# Binder recognition on a CopG family transcriptional regulator

The target is a CopG family transcriptional regulator from Alkalispirochaeta, possibly a single domain of it.

Target sequence: MAAPSEQKIRYGFVGIIVENRQRLGARINQILATHADCIVGRLGLPNLEEGTLSIITLIVRASTDEMGSLSGKLGALPGVTVKTGLQSLPGATTPGGEPGAESGAESGEKP

Starting nanobody, the first "best design so far": QVQLQESGGGLVQAGGSLRLSCAASGSNISNSDAGWYRQAPGKQRELVAAIFSDGSTDYANSVKGRFTISRDNAANTVYLQMNSLKPEDTAVYYCNVFAKVAEFIERLYWGQGTQVTVSS

Predicted complex (target, then binder):
């Protein structure tokens, strides 16, 4: 049994593209404040495309579950696009490139 | 180097009041996003109140109407006024600030925490 709290914490980034900033700024700020435990820093460039576009980049330190929660909440906002990345897990390599596909799924062994 | 120092915690009876202070050094925080968070034993840290660079605020539902976050720019300090305290408010309280470390770049700093204990 693996609890979510045993997922490894990793560094990564969250890119946030906002096309409706006036109506969404407060909501975005509320989401970021709720997830402050996993945010290390941020860069924001407002007023792109004559003020119709803003881009915010976060540096995060998060588990996969924490990243999913943060990016999911942000991405659910209309007019917000989210792109993410986390560093690869050490030693978490799945076999790949093998031609013989295994049918008959074995639960608990998916990469 | 940016440092945050919380103070104002202590033991208080239910219904009482405390004012927490978060004094910043190493950066001017007057236009920075800041917040107060709390963590009770065995629980995850949770947002209590936030104050944003534009002066707007946000509060957890459990503290609305009882707690007020504010900022004194001359003192470079963020406050949390806590009224009508309840035993469930017992926790270590932490402040944080997105402090400017370069043009357009902010880093999140945390204080070391101050204990608030509300007796029934």
């Amino acid at each position: 049994m693996a609890a979510p709290s045993e997922q490894k914490i990793r560094y990564g980034f969250v890119g946030i593209i906002v096309e409706n900033r006036q109506r969404l700024g407060a909501r975005i700020n509320q989401i970021l404040a709720t997830h402050a435990d996993c945010i290390v820093g941020r860069l924001g460039l407002p007023n792109l495309e004559e003020g119709t576009l803003s881009i915010i980049t976060l540096i995060v330190r998060a588990s996969t579950d924490e990243m999913g929660s943060l990016s999911g909440k942000l991405g659910a906002l209309p007019g917000v696009t989210v792109k993410t990345g986390l560093q690869s897990l050490p030693g978490a390599t799945t076999p790949g490139g093998e031609p013989g596909a295994e049918s008959g799924a074995e639960s608990g062994e998916k990469p | 180097q940016v440092q945050l120092q919380e103070s104002g915690g202590g033991l208080v009876q239910a219904g009482g009041s405390l004012r927490l202070s978060c004094a910043a050094s190493g950066s001017n925080i007057s236009n920075s996003d800041a917040g107060w968070y709390r963590q009770a034993p065995g629980k995850q840290r949770e947002l209590v109140a936030a104050i944003f660079s534009d002066g707007s605020t946000d509060y957890a539902n459990s503290v609305k109407g009882r707690f007020t976050i504010s900022r004194d720019n001359a003192a470079n300090t963020v406050y949390l006024q806590m009224n009508s305290l309840k035993p469930e408010d017992t926790a270590v309280y932490y402040c944080n600030v997105f402090a400017k470390v370069a043009e357009f770049i902010e880093r999140l700093y945390w204080g070391q925490g101050t204990q608030v204990t509300v007796s029934s």

Every structure and outcome below was computed by a prediction model, and none has been tested at the bench. Residues are numbered sequentially along each chain.

## CDR3 along the target's strand

A99V/I105V may have rendered the binder, relative to the best design so far, more potent at binding the target, by prediction. Both positions lie in CDR3. Binder residue 99 had no lasting contact with the target before or after. At 105, the shorter valine still packed against target L43. Elsewhere, binder Y37 gained packing on target A33, while F98 lost its contact with G41. These small shifts do not clearly explain the gain, and the two mutations were not separated. Both were carried forward.

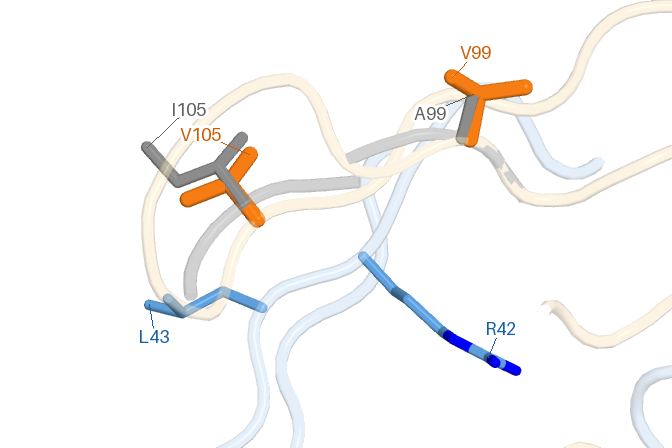
The mutations I105V and A99V near target R42 and L43, with the old side chains gray, the new ones orange and the target's residues blue. Each close-up shows one of several predicted models, with close polar atoms joined by dashes; some don't hold up in repeat predictions, and the text doesn't count them.

As a variant of the best design so far, D33E/F52G/F98L/F104I was predicted to be a far weaker binder of the target. In the parent, D33 (CDR1) formed a salt bridge with target R42, F52 (CDR2) packed against N29, and F98 (CDR3) covered I39 and R42. F104, also in CDR3, packed on L45 and shared a backbone-backbone H-bond with G44. The model could not place the variant reliably, so its new contacts cannot be read. Removing two aromatic rings and the whole side chain at 52 may have cost too much surface. The best design stayed as it was.

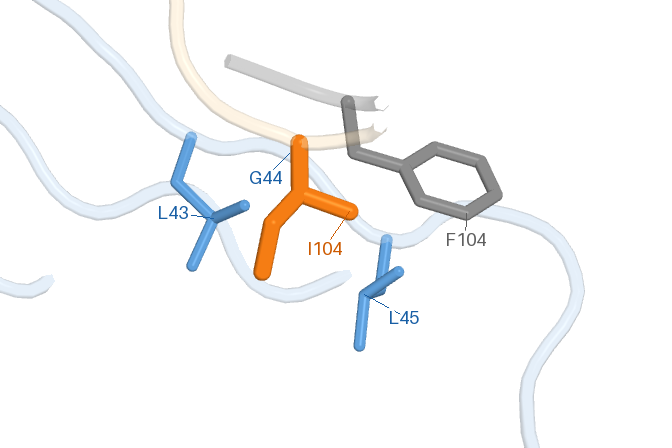
The mutation F104I near target L43, G44 and L45, with the variant laid onto the earlier design's pose.

The model said that V105L/L108R weakened the interface with the target. L105 still packed on target L43. L108 had rested against A36 and I39 and paired backbone to backbone with V40. R108 kept that pairing, packed on A36 and V40, and added side-chain H-bonds to the backbone of A36 and I39. Meanwhile F98 exchanged I39 for G41, and E106 lost its packing on R42. A charged side chain may suit this largely nonpolar patch poorly, even with added H-bonds. The mutations were dropped.

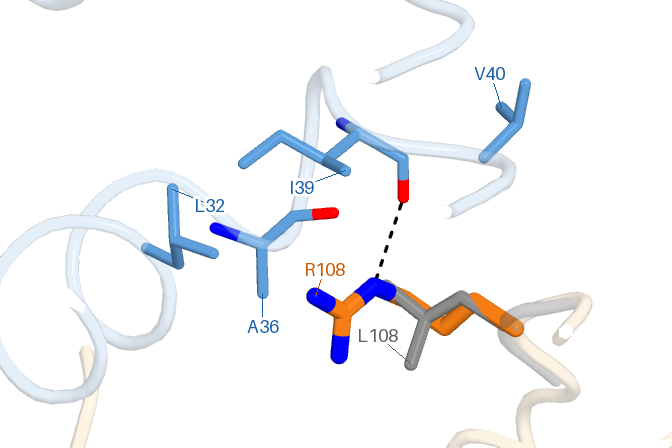
The mutation L108R near target L32, A36, I39 and V40.

It seemed that A34M/E103L/V105I/L108P, when placed in the best design so far, was highly unfavorable to predicted binding. Residues 34 (CDR1) and 103 (CDR3) made no lasting contact in either version, and I105 still packed on target L43. The visible change was at 108: proline packed only on V40, losing A36, I39 and the backbone pairing with V40. Proline has fewer backbone hydrogen-bonding options than leucine, which probably contributed. The parent was retained.

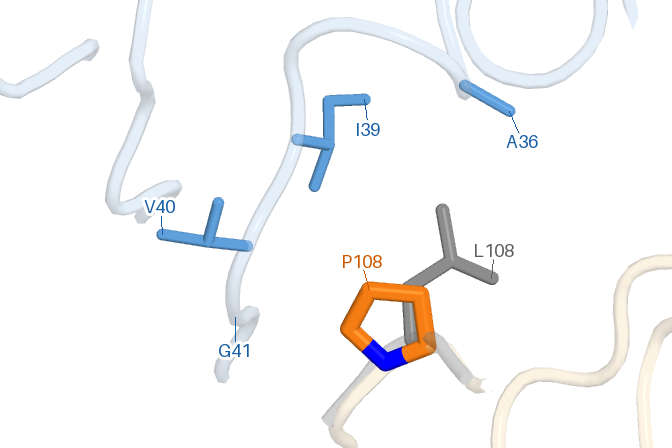
The mutation L108P near target A36, I39, V40 and G41.

## The acidic residues facing R42

Relative to the best design so far, D33P/N96G/F104L/E106R greatly weakened the predicted association with the target. D33 and E106 had each formed a salt bridge with target R42, and E106 also packed on R42 and paired with its backbone. N96 (CDR3) had only grazed A36, while F104 held G44 and L45. No trustworthy arrangement emerged for the variant. Placing a positive charge at 106, opposite a positively charged target residue, probably introduced repulsion, though four mutations were made together. None was kept.

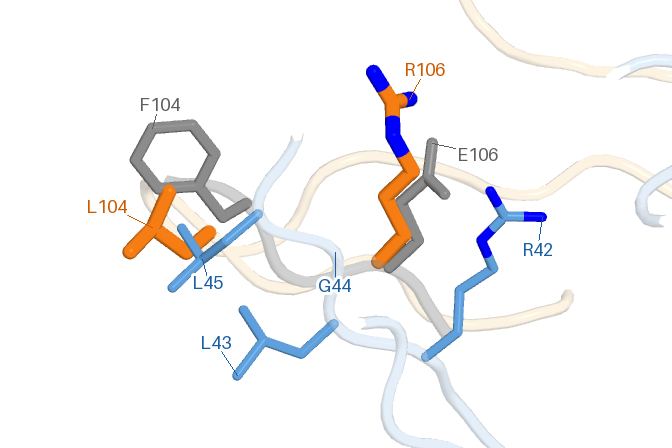
The mutations F104L and E106R near target R42, L43, G44 and L45.

D33V/V105I may have rendered the binder, relative to the best design so far, far less potent at binding the target, according to the model. I105 kept its packing on target L43. At 33, the salt bridge with R42 disappeared, leaving valine in only marginal contact with that residue. Valine carries no charge to pair with arginine, a likely reason for the loss, although I105 was changed alongside it. The best design was unchanged.

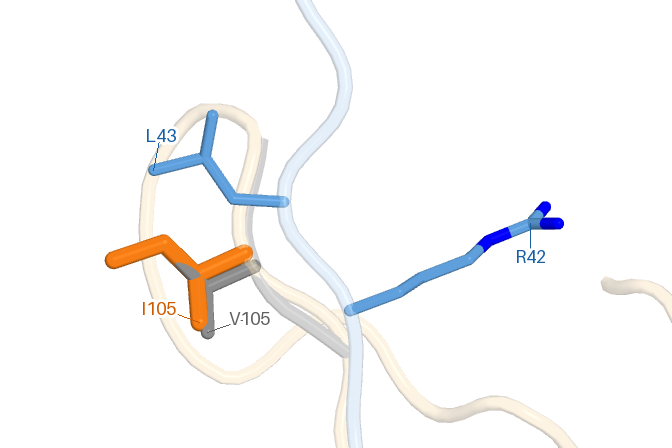
The mutation V105I near target R42 and L43.

## CDR2 beside the N29 helix

As a variant of the best design so far, F52S/R107M was predicted to be a weaker binder of the target. F52 had packed against target N29, whereas S52 made only fleeting contact there. In CDR3, M107 kept the same slight contact with V40 and G41 that R107 had made. The loss of a large aromatic surface at 52 is the more visible change and may explain the result, but the pair was not separated. Neither mutation was adopted.

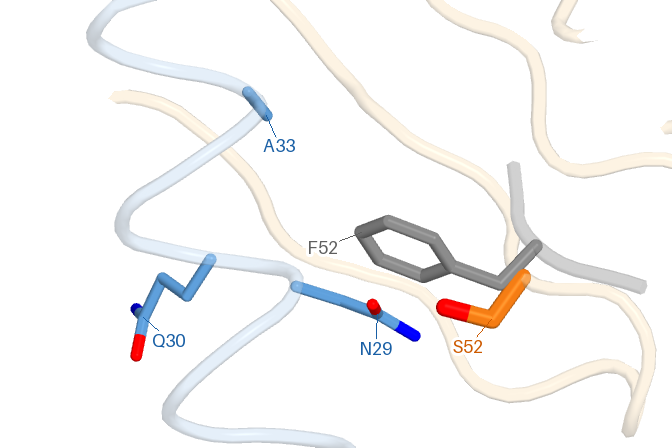
The mutation F52S near target N29, Q30 and A33.

The model said that D33N/F52M/D58N/F98L severely weakened the interface with the target. N33 lost the salt bridge with target R42 and kept only a slight touch. M52 gave up the packing on N29, and N58 gave up that of D58, another CDR2 residue, on Q30. L98 held R42 but not I39, and E106 no longer packed on R42. Asparagine resembles aspartate in size but lacks its charge, which may account for part of the loss. The parent remained in place.

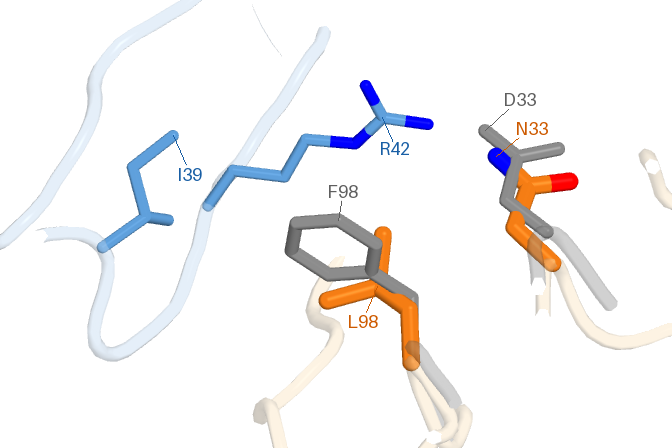
The mutations F98L and D33N near target I39 and R42.

It seemed that D58E/V105L/E106G/L108I, when placed in the best design so far, was highly unfavorable to predicted binding. The parent used D58 against target Q30, V105 against L43, E106 for its salt bridge and backbone pairing with R42, and L108 against A36, I39 and V40. The variant's modelled complex was too uncertain to show what replaced them. Glycine at 106 has no side chain to offer R42, a plausible part of the damage. All four mutations were set aside.

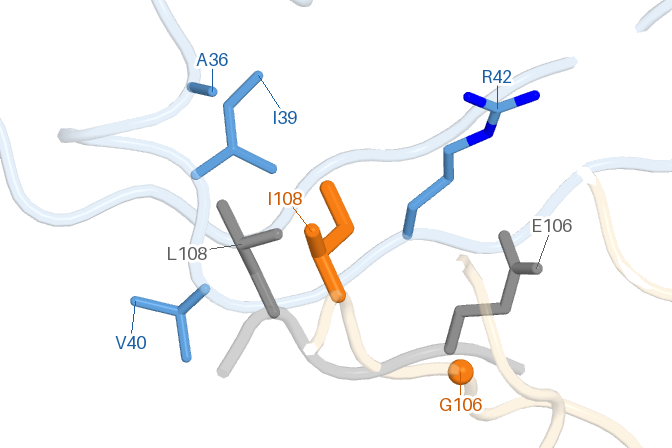
The mutations L108I and E106G near target A36, I39, V40 and R42.

Relative to the best design so far, N28S/D58F/E103P/Y109E strengthened the predicted association with the target. Residues 28 (CDR1), 103 and 109 (both CDR3) made no lasting contact before or after. F58 packed on target Q30 as D58 had, but with a larger, aromatic side chain, while E106 lost its packing on R42. The greater surface at 58 may have helped, yet no candidate isolated it. All four mutations joined A99V/I105V in the best design so far.

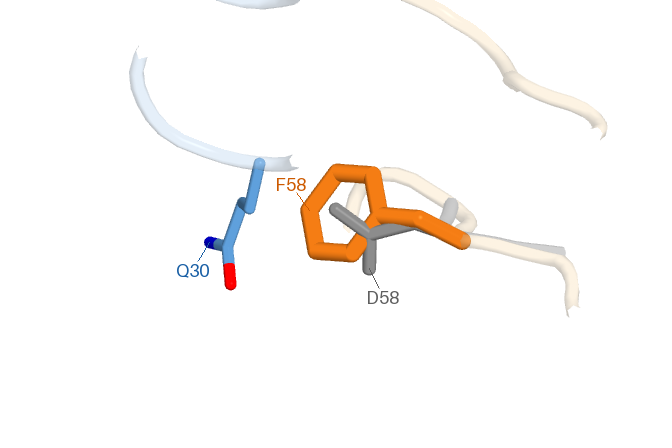
The mutation D58F near target Q30.

D33L/F52Q/F98L/V105T may have rendered the binder, relative to the best design so far, less potent at binding the target, by prediction. L33 exchanged the salt bridge with target R42 for packing on N29. Q52 lost F52's packing on N29 and A33, but packed on A26 and formed an H-bond with N29. L98 and T105 were left with glancing contacts, L98 on R42 and T105 on R42 and L43. The new polar contact may not have offset the lost charge pairing and nonpolar packing. The parent was kept.

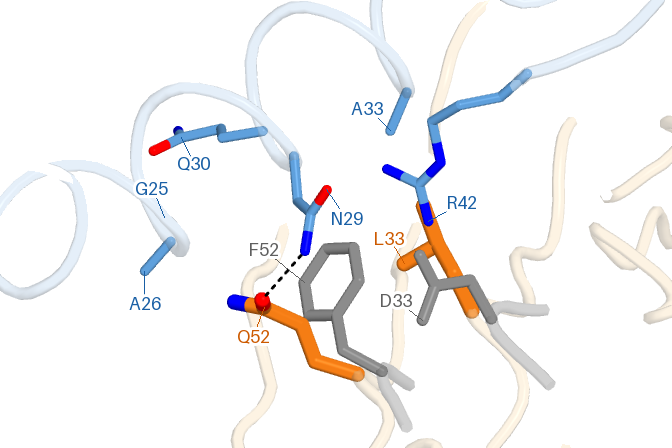
The mutations F52Q and D33L near target G25, A26, N29, Q30, A33 and R42.

As a variant of the best design so far, F58Y/F104Y was predicted to be an equally effective binder of the target. Y58 still packed on target Q30. Y104 kept its packing on L45 and backbone pairing with G44, and added contact with P46. Tyrosine preserves the aromatic ring, which probably explains why both sites held their contacts. With no predicted advantage, the pair was not carried forward, and F58 and F104 stayed.

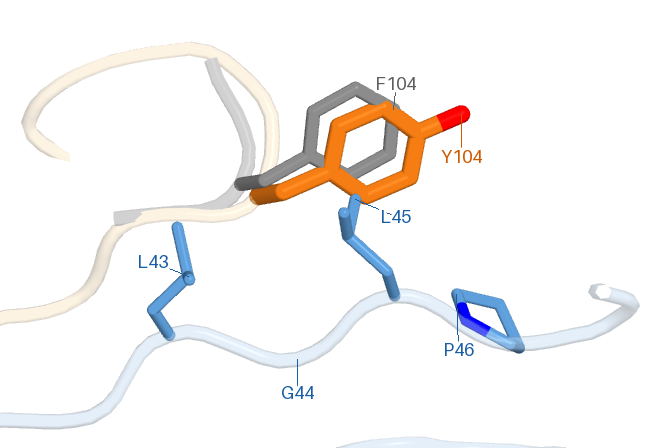
The mutation F104Y near target L43, G44, L45 and P46.

## L108 and the A36 to V40 segment

The model said that F98D/F104I/R107Y/L108K severely weakened the interface with the target. D98 lost F98's contacts with target I39 and R42. I104 kept L45 and the backbone pairing with G44 and added L43, while Y107 still only skimmed V40 and G41. K108 retained L108's contacts with A36 and I39 and its pairing with V40. The clearest loss was at 98, where a small, charged side chain probably could not replace the phenylalanine's nonpolar surface. The best design did not change.

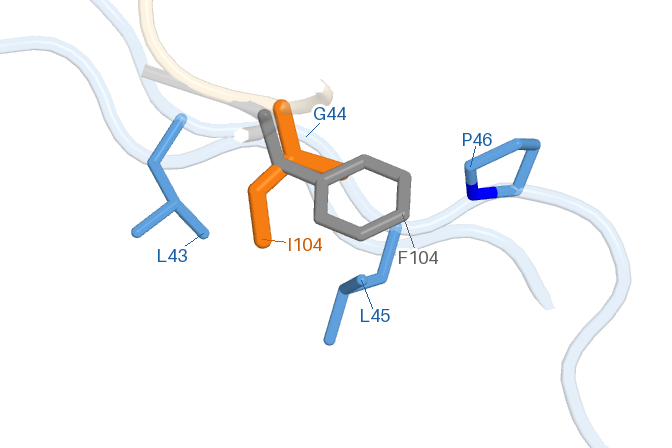
The mutation F104I near target L43, G44, L45 and P46.

It seemed that A50P/F104P/E106N/L108G, when placed in the best design so far, was highly unfavorable to predicted binding. A50 (CDR2) had only brushed target A33, but the other three residues supplied contacts from A36 to L45, including backbone pairings with V40, R42 and G44. The prediction gave no dependable view of the variant's contacts. The mutations removed E106's charge and most of the nonpolar surface at 104 and 108, a likely source of trouble. None was retained.

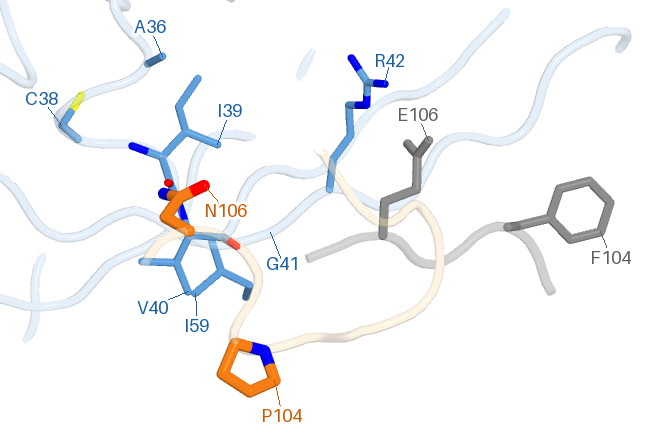
The mutations E106N and F104P near target A36, C38, I39, V40, G41, R42 and I59, with the variant laid onto the earlier design's pose.

Relative to the best design so far, N96H/L108F greatly weakened the predicted association with the target. H96 now packed on target A36, which N96 had only grazed. F108 kept I39 and the backbone pairing with V40, lost A36, and gained packing on V40, G41 and R42. F104 also reached P46. More contacts thus accompanied a worse prediction. Phenylalanine may be too bulky here, but the contacts alone do not show it. The parent stood.

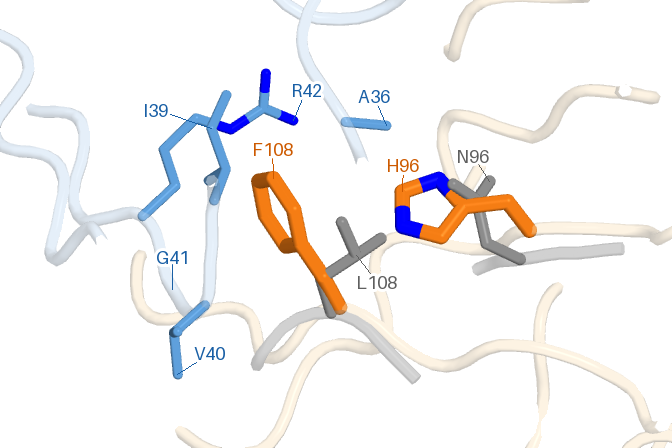
The mutations L108F and N96H near target A36, I39, V40, G41 and R42.

D33Q/F52Y/F58H/L108F may have rendered the binder, relative to the best design so far, far less potent at binding the target, according to the model. Q33 replaced the salt bridge with target R42 by a side-chain H-bond to the backbone of N29. Y52 kept N29 but lost A33, and H58 scarcely met Q30. F108 held its parent's contacts and added V40 and G41 packing. F104 gained P46 and W110 gained D37, while L47 lost T34, F98 lost I39 and V105 lost L43. Loss of the charge pairing probably mattered, among several changes. The best design was left alone.

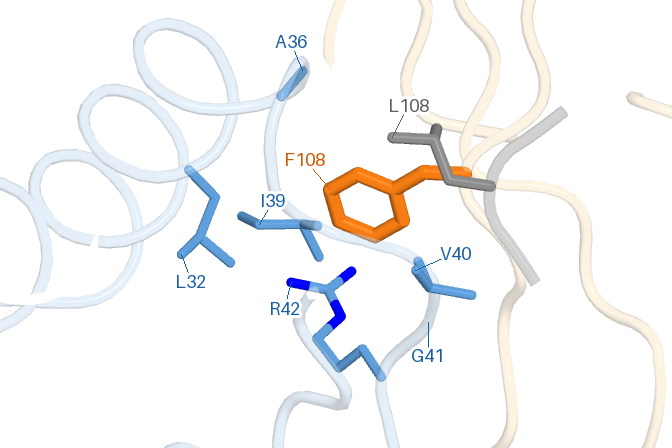
The mutation L108F near target L32, A36, I39, V40, G41 and R42.

As a variant of the best design so far, R107S/L108F was predicted to be a far weaker binder of the target. S107 made the same faint contact with target V40 and G41 as R107. F108 kept A36, I39 and the backbone pairing, and added packing on V40. Framework residue L47 lost T34. That modest loss does not explain so large a drop; the extra bulk at 108 may be poorly accommodated. Neither mutation went forward.

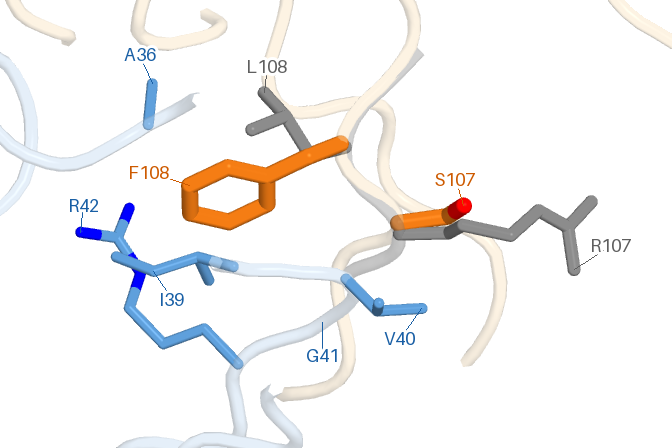
The mutations L108F and R107S near target A36, I39, V40, G41 and R42.

The model said that F52V/F98D/F104M/L108W severely weakened the interface with the target. The parent residues had covered target N29 and A33 (F52), I39 and R42 (F98), L45 (F104), and A36 and I39 (L108). How the variant would sit could not be determined with confidence. Three aromatic rings were lost and a much larger one introduced at 108, so a mismatch in shape is plausible. The parent was kept.

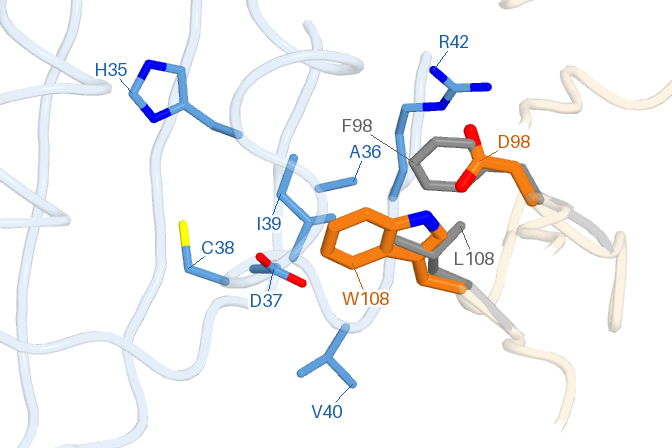
The mutations L108W and F98D near target H35, A36, D37, C38, I39, V40 and R42, with the variant laid onto the earlier design's pose.

It seemed that D33I/L108V, when placed in the best design so far, was highly unfavorable to predicted binding. I33 packed on target N29 instead of forming the salt bridge with R42. V108 kept I39 and the backbone pairing with V40 and gained V40 packing, but lost A36. W110 gained D37, while F98 lost R42 and V105 lost L43. The uncharged isoleucine could not pair with R42, which may have contributed alongside the shorter side chain at 108. Neither mutation was accepted.

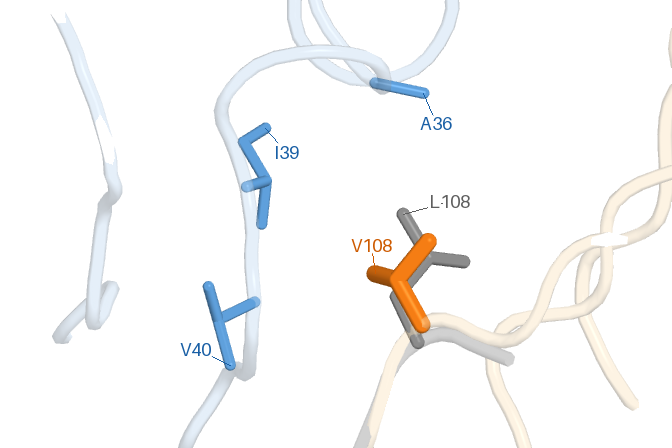
The mutation L108V near target A36, I39 and V40.

## The final design

The overall best was the design carrying A99V/I105V and N28S/D58F/E103P/Y109E, predicted to be a far stronger binder than the starting nanobody.

Final binder sequence: QVQLQESGGGLVQAGGSLRLSCAASGSSISNSDAGWYRQAPGKQRELVAAIFSDGSTFYANSVKGRFTISRDNAANTVYLQMNSLKPEDTAVYYCNVFVKVAPFVERLEWGQGTQVTVSS

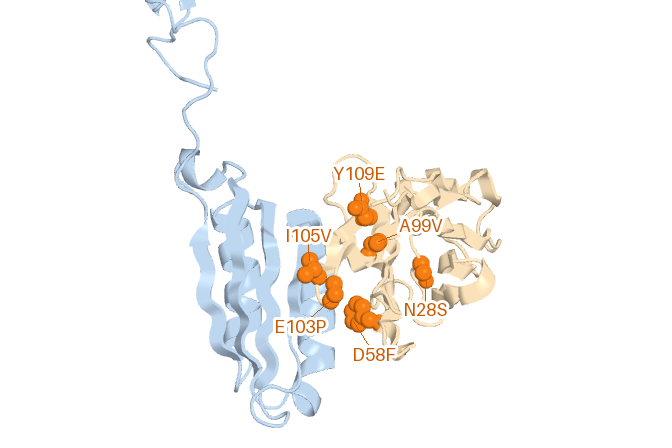
The whole final complex, with the target pale blue, the binder pale orange and the side chains that differ from the start shown as orange spheres.

## What this target wants from a binder

The predictions favor an acidic pair facing target R42. D33 and E106 both form salt bridges with it, and every candidate that replaced either one fared worse. Aspartate is the safer choice at 33: uncharged substitutes lost the salt bridge, while glutamate was tried only in a group whose contacts could not be read.

Around that pair, they favor nonpolar surface. Leucine at 108 covers A36 and I39 and pairs with the backbone of V40. Smaller, larger, charged and proline replacements all appeared in losing candidates, though always with other mutations. Valine at 105 suits L43. Phenylalanine at 98 meets I39 and R42, and leucine or aspartate there came only with losses.

An aromatic residue is favored at 104, beside L45, and at 58, beside Q30; phenylalanine and tyrosine looked interchangeable when both sites changed together. Phenylalanine at 52 is the best-supported choice against N29 and A33. The framework residues Y37, R45, L47 and W110 also touch the target, with R45 forming a salt bridge to D37, but they were never varied.

The main things to avoid are losing the negative charges near R42, trimming the aromatic surface in CDR2 and CDR3, and altering L108. Added contacts are not enough by themselves: phenylalanine at 108 often gained them, yet every candidate containing it was predicted to bind far more weakly. Because most mutations were tested in groups, these remain preferences of the model, not proven rules for each residue.